Designing a minibinder against a DUF6471 protein

The site on this DUF6471 domain-containing protein from Betaproteobacteria posed a familiar chemical problem: its helices carried leucines, isoleucines and valines interspersed with charged and polar groups. A binder had to cover the greasy surface without stranding those polar groups away from water or a partner.

Target sequence: MSEKIAPWASLAARVVRVALMRKDVGYAELARRLATTFGMHEDEKALASRVALGRVRLELFLQILHVIDAEPPMLWQTAFDVATPWEERAKAVILSEIRQIPPVSIDELVARLTTLGASFTQKTLAAHVTSGNLFLPDFLRCLVILRSRSLDAFIEYRDLVSAAASTPASGD

Starting minibinder sequence: SSESISGLAFILILIRQFESPGGKPSDEDLKKFAEWAKSQNVPDAEEIYREVVKNFVSPEAQERAYKAYDEA

The predicted pose of the binder on its target:
């Protein structure tokens, strides 16, 4: 049994599979719809493998929800209603989630930045979060931090919390 | 690790600070953020500053942010 798949990748795969299952859409049909609507050339096997490995960007997840006619979370409706490129809709989704927490003062922010000091080493992840260009596993981590229930239709929130509580110390 | 989770939480809070309301931070906030970014307490602070300003500060306020950075 391979232990190279992170718990978050497995959870991201489950989110996609549950979304498909609720609409009775298999990977062959999904690949066909993505090709028809977005010109994506990935075949059934490649798509299934990418989902299983959690290599689904938030943008692709939103495109999947769109082509299977899934109802997006209420909080994301504005992002789906606006005729903008899908990468901008992904940014709008992460922003809608971030807006749910109250802001902190700039003094508190600066104090936290000073405390974190040299331990802050995730600049690539920072760039992905700020642009909305992040993989679904990392988006799920954001949802736990933000205490967001937006994906309750697809995965139990407590499963996300459990993954966060049991995340190994590797990768610091 | 707890460090990875803390870093992500920090990024989310940082974005929240500058996105609301409509990405129009006060001159005082911009000065303090620019001073932090130039302090070099975090190796990537300048890159983080620029990405946040570019992506979440309104175009109207971006010029104020860049001026604050230059003056810091």
């Amino acid at each position: 049994m391979s232990e190279k798949i992170a718990p978050w990748a497995s959870l991201a795969a489950r989110v996609v599979r549950v979304a498909l299952m609720r609409k009775d859409v298999g990977y062959a049909e999904l690949a066909r719809r993505l090709a028809t609507t977005f010109g994506m050339h990935e075949d059934e096997k490649a798509l299934a493998s990418r989902v299983a490995l959690g290599r689904v960007r938030l943008e692709l997840f939103l495109q999947i929800l769109h082509v299977i006619d899934a109802e997006p979370p209420m909080l994301w409706q504005t992002a789906f209603d606006v005729a903008t490129p899908w990468e901008e809709r992904a940014k709008a989704v992460i922003l809608s989630e971030i807006r749910q927490i109250p802001p902190v003062s700039i003094d508190e922010l600066v104090a936290r930045l000073t405390t974190l000091g040299a331990s802050f080493t995730q600049k690539t992840l920072a760039a992905h979060v700020t642009s909305g260009n992040l993989f679904l596993p990392d988006f799920l981590r954001c949802l736990v931090i933000l205490r967001s229930r937006s994906l309750d239709a697809f995965i139990e929130y407590r499963d996300l919390v459990s993954a966060a509580a049991s995340t190994p110390a590797s990768g610091d | 690790s707890s460090e990875s989770i803390s870093g992500l939480a920090f990024i989310l809070i940082l974005i929240r600070q500058f996105e609301s309301p409509g990405g129009k931070p006060s001159d005082e906030d911009l000065k303090k953020f620019a001073e932090w970014a130039k302090s070099q307490n975090v190796p990537d602070a300048e890159e983080i500053y620029r990405e946040v300003v570019k992506n979440f500060v309104s175009p109207e306020a971006q010029e104020r942010a860049y001026k604050a950075y230059d003056e810091a």

Every structure and outcome here was computed, with each verdict resting on a predicted interface and none on an experiment.

The 72-residue binder began with its first helix laid against target residues including I98, L109, V129 and I145. Its second helix reached the target around I106, and its third around T130. Throughout, residues numbered up to 72 belong to the binder and higher numbers to the target. Each candidate was made from and compared with the template, meaning the best design at that point.

The first candidate was I13W+E19F. In the first helix, I13 only grazed target V104, L109 and R112, while E19 lay against L95 and formed a salt bridge with R99. The modelled interface deteriorated. The binder could not be placed reliably, so the cause was uncertain, though losing a charge pair and accommodating two large rings were both plausible costs.

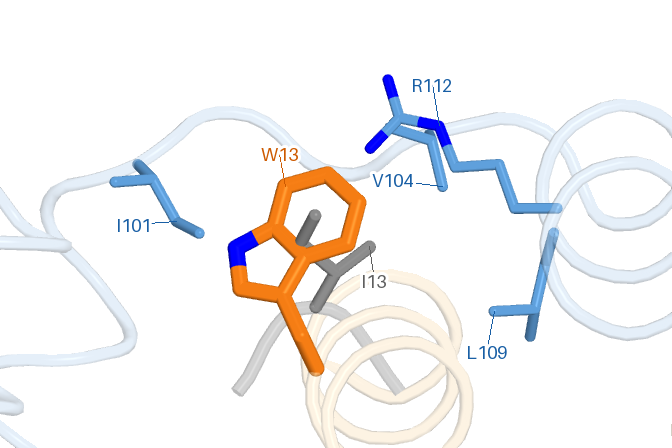
I13W overlaid on the template's pose, with the old side chain gray, the new one orange and target I101, V104, L109 and R112 blue. Dashes in these pictures mark polar contacts in a single prediction; the text goes by what most predictions agree on, which may be fewer bonds.

Q17F replaced a first-helix glutamine that rested on target L109. Computed binding went up sharply, and this candidate became the template. The phenylalanine settled against I106 and the whole binder shifted: I13 reached V110, E51 reached A126, and R16 traded R99 and P103 for L109. A nonpolar ring probably suited this aliphatic patch better than an amide, although the repositioning may have mattered as much.

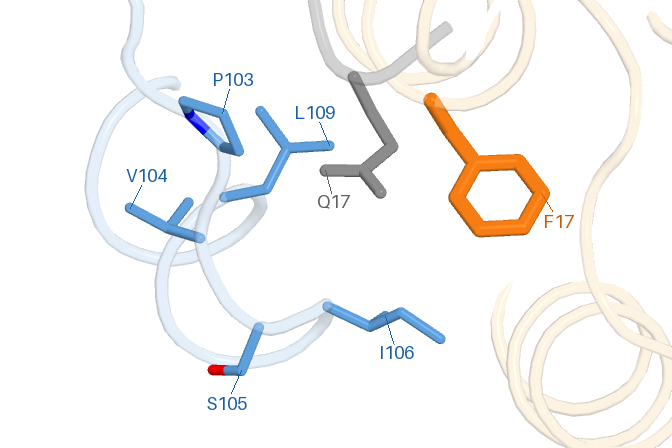
Q17F beside target P103, V104, S105, I106 and L109.

In R16N+F56L, the first-helix arginine had lain along target I98, I101 and L109 and hydrogen-bonded to the I101 backbone, while F56 in the third helix had touched L95 and T130. The pair was predicted to weaken binding. N16 kept L109 and bonded to the I98 backbone but lost I101, and L56 retained only T130. Both smaller side chains seemed to cover less of the target.

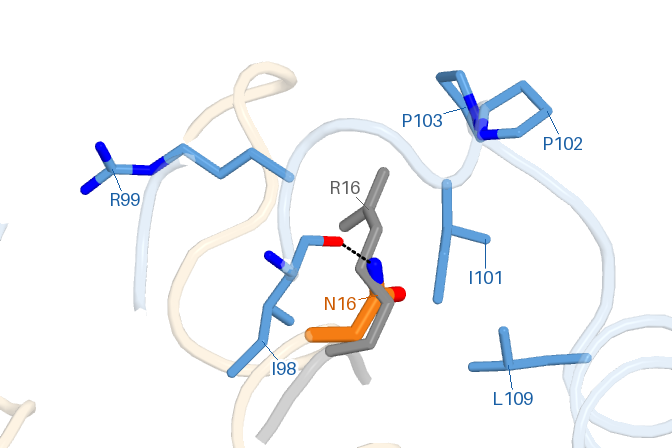
R16N with target I98, I101 and L109.

R16L+K32E changed the same arginine along with a second-helix lysine that leaned on target I106 and paired with D107. Computed binding fell steeply. Leucine preserved the nonpolar contacts with I98, I101 and L109, but its side chain could not donate the hydrogen bond, and E32 made no lasting contact. Either missing polar interaction could have contributed, as could placing an acid near D107.

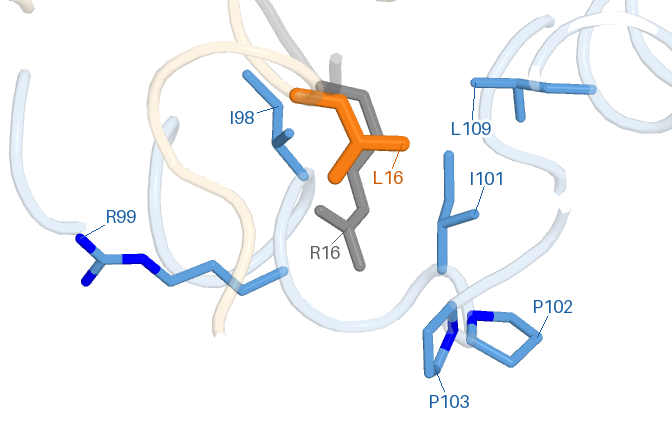
R16L among target I98, I101, P103 and L109.

Next came L12F+D29A. From the first helix, L12 nestled among target I98, C142, I145 and L146, whereas D29 in the second merely brushed I106. The combination was computed to be unfavorable. F12 kept the same partners and A29 had none, but the contacts of A9 with I145, I15 with T130 and F17 with I106 disappeared. The bulkier ring may have nudged the helix out of its seat.

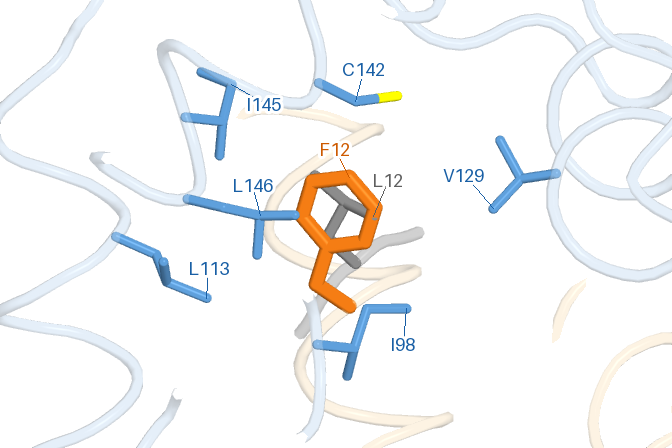
L12F surrounded by target I98, C142, I145 and L146.

I11V+R16Q altered two first-helix residues: I11, which touched target L125, A126 and V129, and R16, with its hold on I98, I101 and L109. These mutations were expected to reduce affinity greatly. No dependable arrangement of the complex emerged. Shortening both side chains plausibly loosened the helix at two points, but their effects could not be separated.

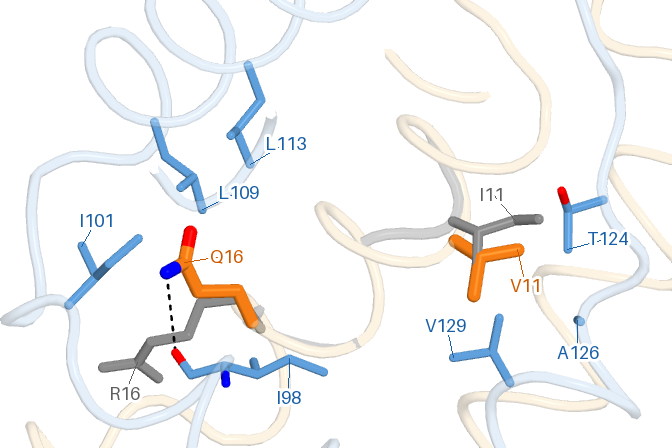
I11V+R16Q with target I98, I101, L109, A126 and V129.

I5Y changed a residue in the loop before the first helix that had only skimmed target T114. Computed binding went down. The tyrosine actually made fuller contact, lying against V110 and T114, so the contacts did not explain the result. Touching more of the target was no guarantee of a better prediction.

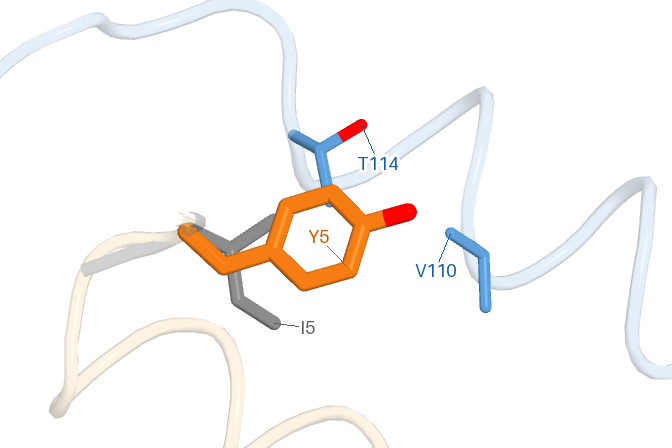
I5Y near target V110 and T114.

L12A+D44E combined a change to the leucine among target I98, C142, I145 and L146 with one to a loop aspartate at the fringe of T121 and K123. The modelled interface deteriorated badly, and the binder's position became uncertain. Alanine would leave most of the leucine's space empty, which made it a likelier culprit than the exchange of one acid for another.

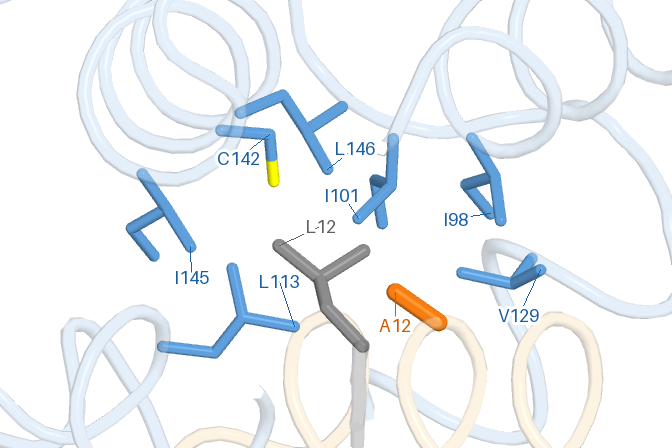
L12A facing target I98, C142, I145 and L146.

L12M+V42Q varied that leucine again, together with a loop valine that lightly touched target T121. This candidate was predicted to weaken binding. Methionine reached all of the leucine's partners and Q42 added a hydrogen bond to T121, while E19 lost its packing against R99. A flexible methionine may have fitted less snugly, and a surface hydrogen bond often earns little because water competes for it.

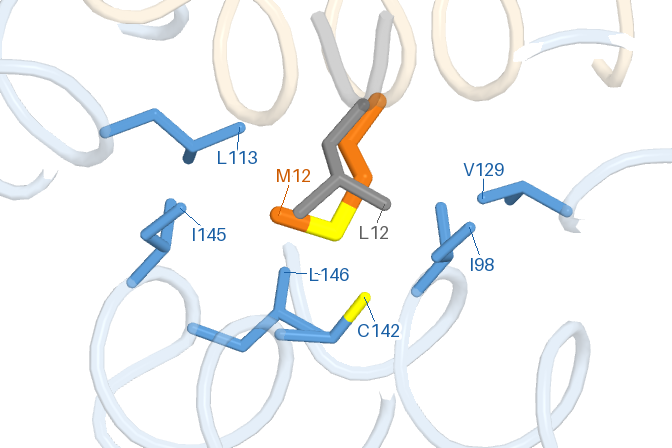
L12M amid target I98, C142, I145 and L146.

In I13L+K32E, the isoleucine had rested on target L109, V110 and L113, and the lysine had contacted I106 and D107. Computed binding was essentially unchanged, and the template was kept. L13 met the same nonpolar residues, and E32 stayed against I106 without the salt bridge. Unless I13L compensated, that bridge was dispensable, which pointed to R16L as the main liability in R16L+K32E.

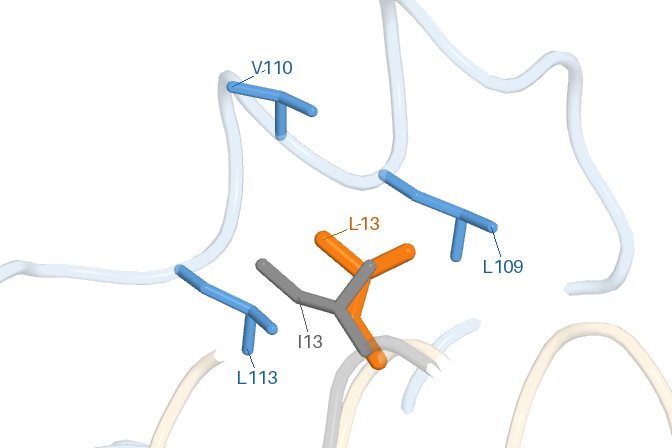
I13L alongside target L109, V110 and L113.

I11R+L12I replaced adjacent residues, the first facing target L125, A126 and V129 and the second I98, C142, I145 and L146. It was computed to be strongly unfavorable. The binder shifted, with R11 hydrogen-bonding to T130 and the A126 backbone, while I12 gained L113 but left C142 and I145. The new polar bonds apparently could not repay the disrupted packing and the cost of bringing a charge into a nonpolar spot.

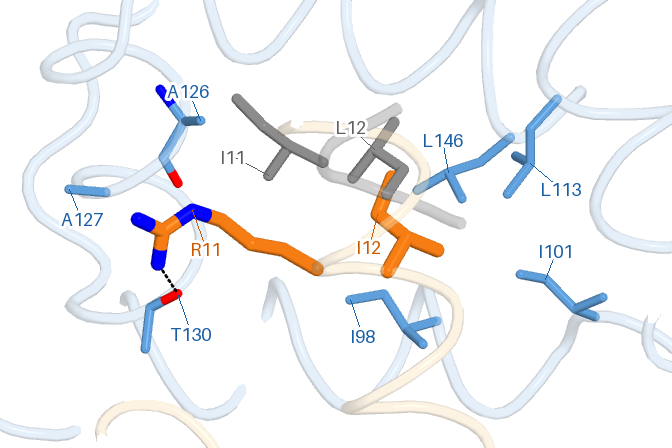
I11R+L12I with target I98, L113, A126, T130 and L146.

I11R+I48W paired the same mutation at position 11 with a change to a third-helix isoleucine; both original residues touched target A126. Computed binding dropped a long way, and no trustworthy placement was found. Two larger side chains may have crowded that part of the target. Both I11R candidates had now fared very poorly, casting suspicion on the arginine without isolating it.

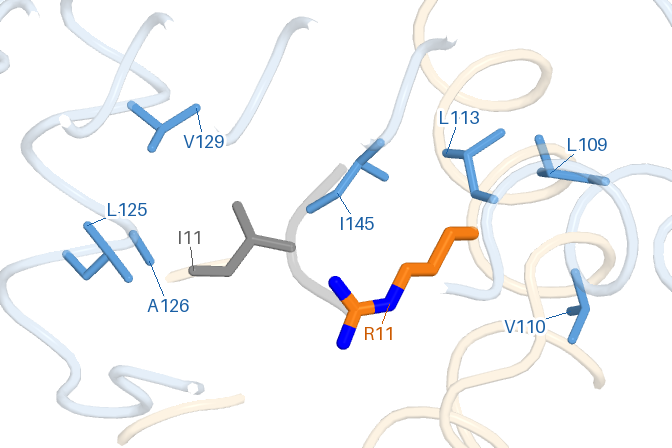
I11R overlaid on the template's pose, with target L125, A126 and V129.

R16N was then tried alone, replacing the arginine that spanned target I98, I101 and L109 and bonded to the I101 backbone. It was expected to reduce affinity substantially. Asparagine bonded to the I98 backbone and touched I98 and L109, but missed I101, suggesting that arginine's reach mattered along with its hydrogen bonding. The penalty exceeded that of R16N+F56L, for reasons the contacts left unclear.

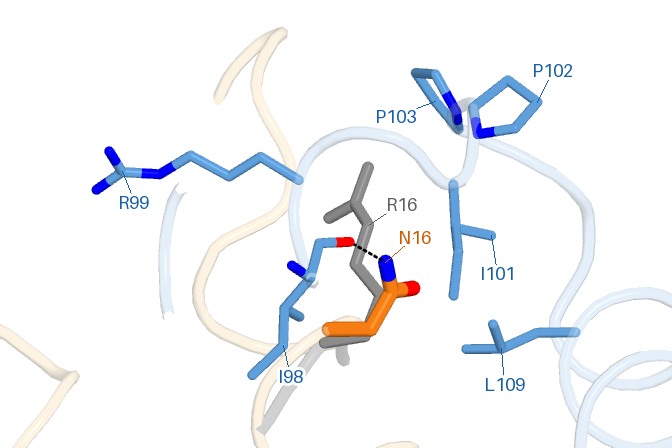
R16N next to target I98, R99, I101 and L109.

G7S+A61D changed a first-helix glycine that grazed target F120 and T121, and a fourth-helix alanine with no persistent target contact. The modelled interface improved, and both mutations joined Q17F in the template. S7 only brushed F120, T121 and L125, D61 found no partner, and I15 lost T130. These contacts offered no clear explanation, and neither mutation could be given the credit.

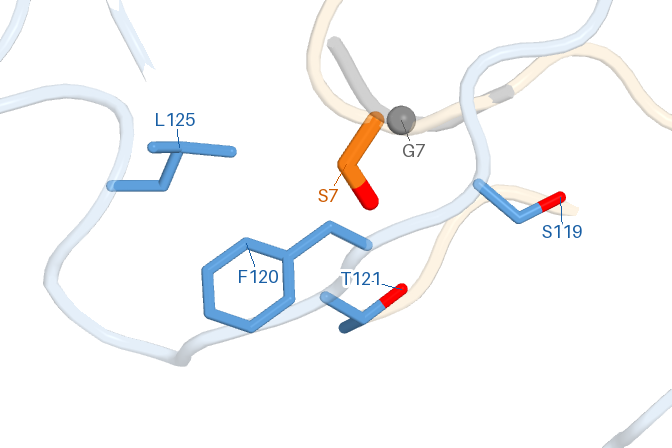
G7S near target S119, F120, T121 and L125.

In A9V+F33M, the first-helix alanine had touched target I145 and the second-helix phenylalanine had rested on I106. The pair was predicted to strengthen binding and was carried into the template. V9 kept I145 and added L113 and G117, while M33 stayed on I106. Nearby, S6 met F120, S7 hydrogen-bonded to the T124 backbone, and L8 moved from L125 to T124. Valine plausibly filled spare room, although methionine may also have helped.

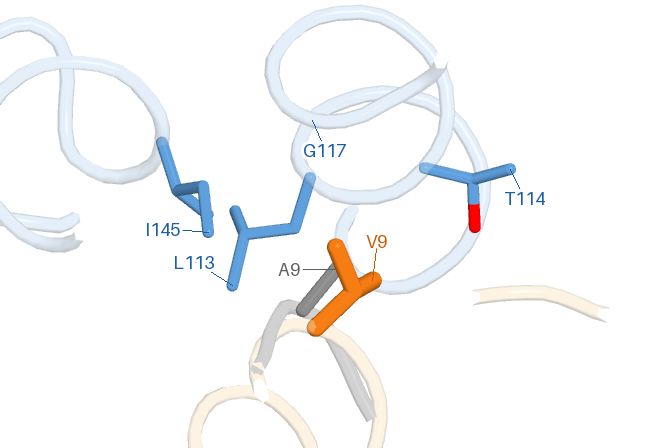
A9V among target L113, T114, G117 and I145.

S7A+M33F exchanged the serine bonded to the target T124 backbone and returned the methionine on I106 to phenylalanine. Computed binding declined. A7 made only glancing contact with T124, F33 still touched I106, and the salt bridge between D44 and K123 was lost. Removal of the serine hydroxyl was a reasonable explanation, but the reversion at position 33 could have shared the blame.

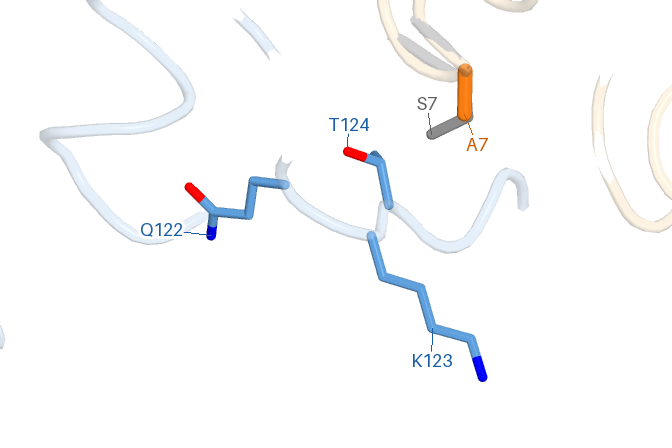
S7A beside target Q122, K123 and T124.

L8F+V42G changed a first-helix leucine lying against target T124, R141, C142 and I145, plus the loop valine, which by then had no stable target contact. The modelled interface deteriorated markedly. F8 kept T124 and C142 and reached V129 but gave up R141 and I145, and V9 also lost I145. The ring probably fitted this space poorly, while G42, which also lacked a partner, may have made the loop too flexible.

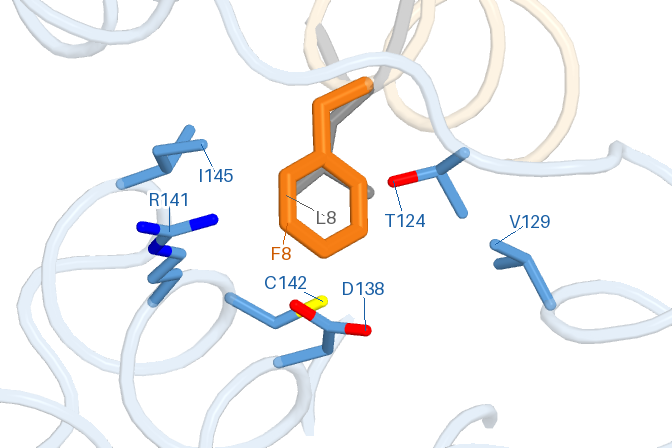
L8F with target T124, V129, R141, C142 and I145.

The best design overall was Q17F+G7S+A61D+A9V+F33M. Its computed binding was far above that of the starting design, and its interface was predicted with confidence.

Final minibinder sequence: SSESISSLVFILILIRFFESPGGKPSDEDLKKMAEWAKSQNVPDAEEIYREVVKNFVSPEDQERAYKAYDEA

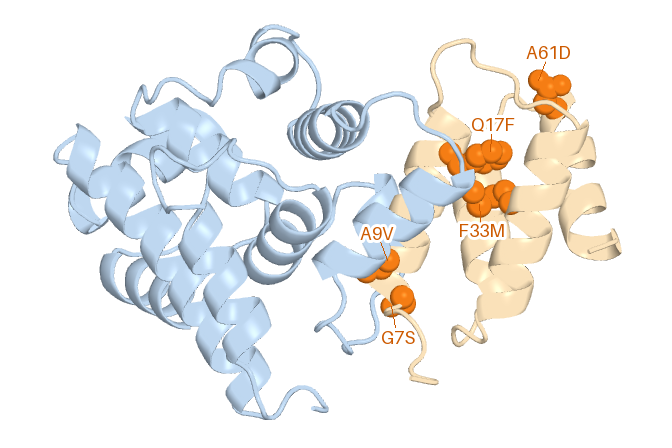
The whole final complex, with the target pale blue, the binder pale orange and the side chains that differ from the start as orange spheres.

The predictions favored a binder whose first helix carried the interface with closely fitted aliphatic side chains: leucine at 8 against target R141, C142 and I145, isoleucine at 11 against A126 and V129, and leucine at 12 among I98, C142, I145 and L146. Position 13 appeared to accept isoleucine or leucine. The clearest preferences, each isolated by a single mutation, were phenylalanine at 17 against target I106 and arginine at 16, which combined a long nonpolar stem with a hydrogen bond to the I101 backbone.

Around that core, the predictions favored serine at 7 by the target T124 backbone, valine at 9 toward L113 and I145, and methionine at 33 on I106, though each was introduced with a second mutation. E19 retained its salt bridge to R99, whereas the one between K32 and D107 seemed optional. The changes to avoid, mostly inferred from paired mutations, were aromatic rings at 8 or 12, other changes of size or shape at 12, a long charged residue at 11 and shorter side chains at 16.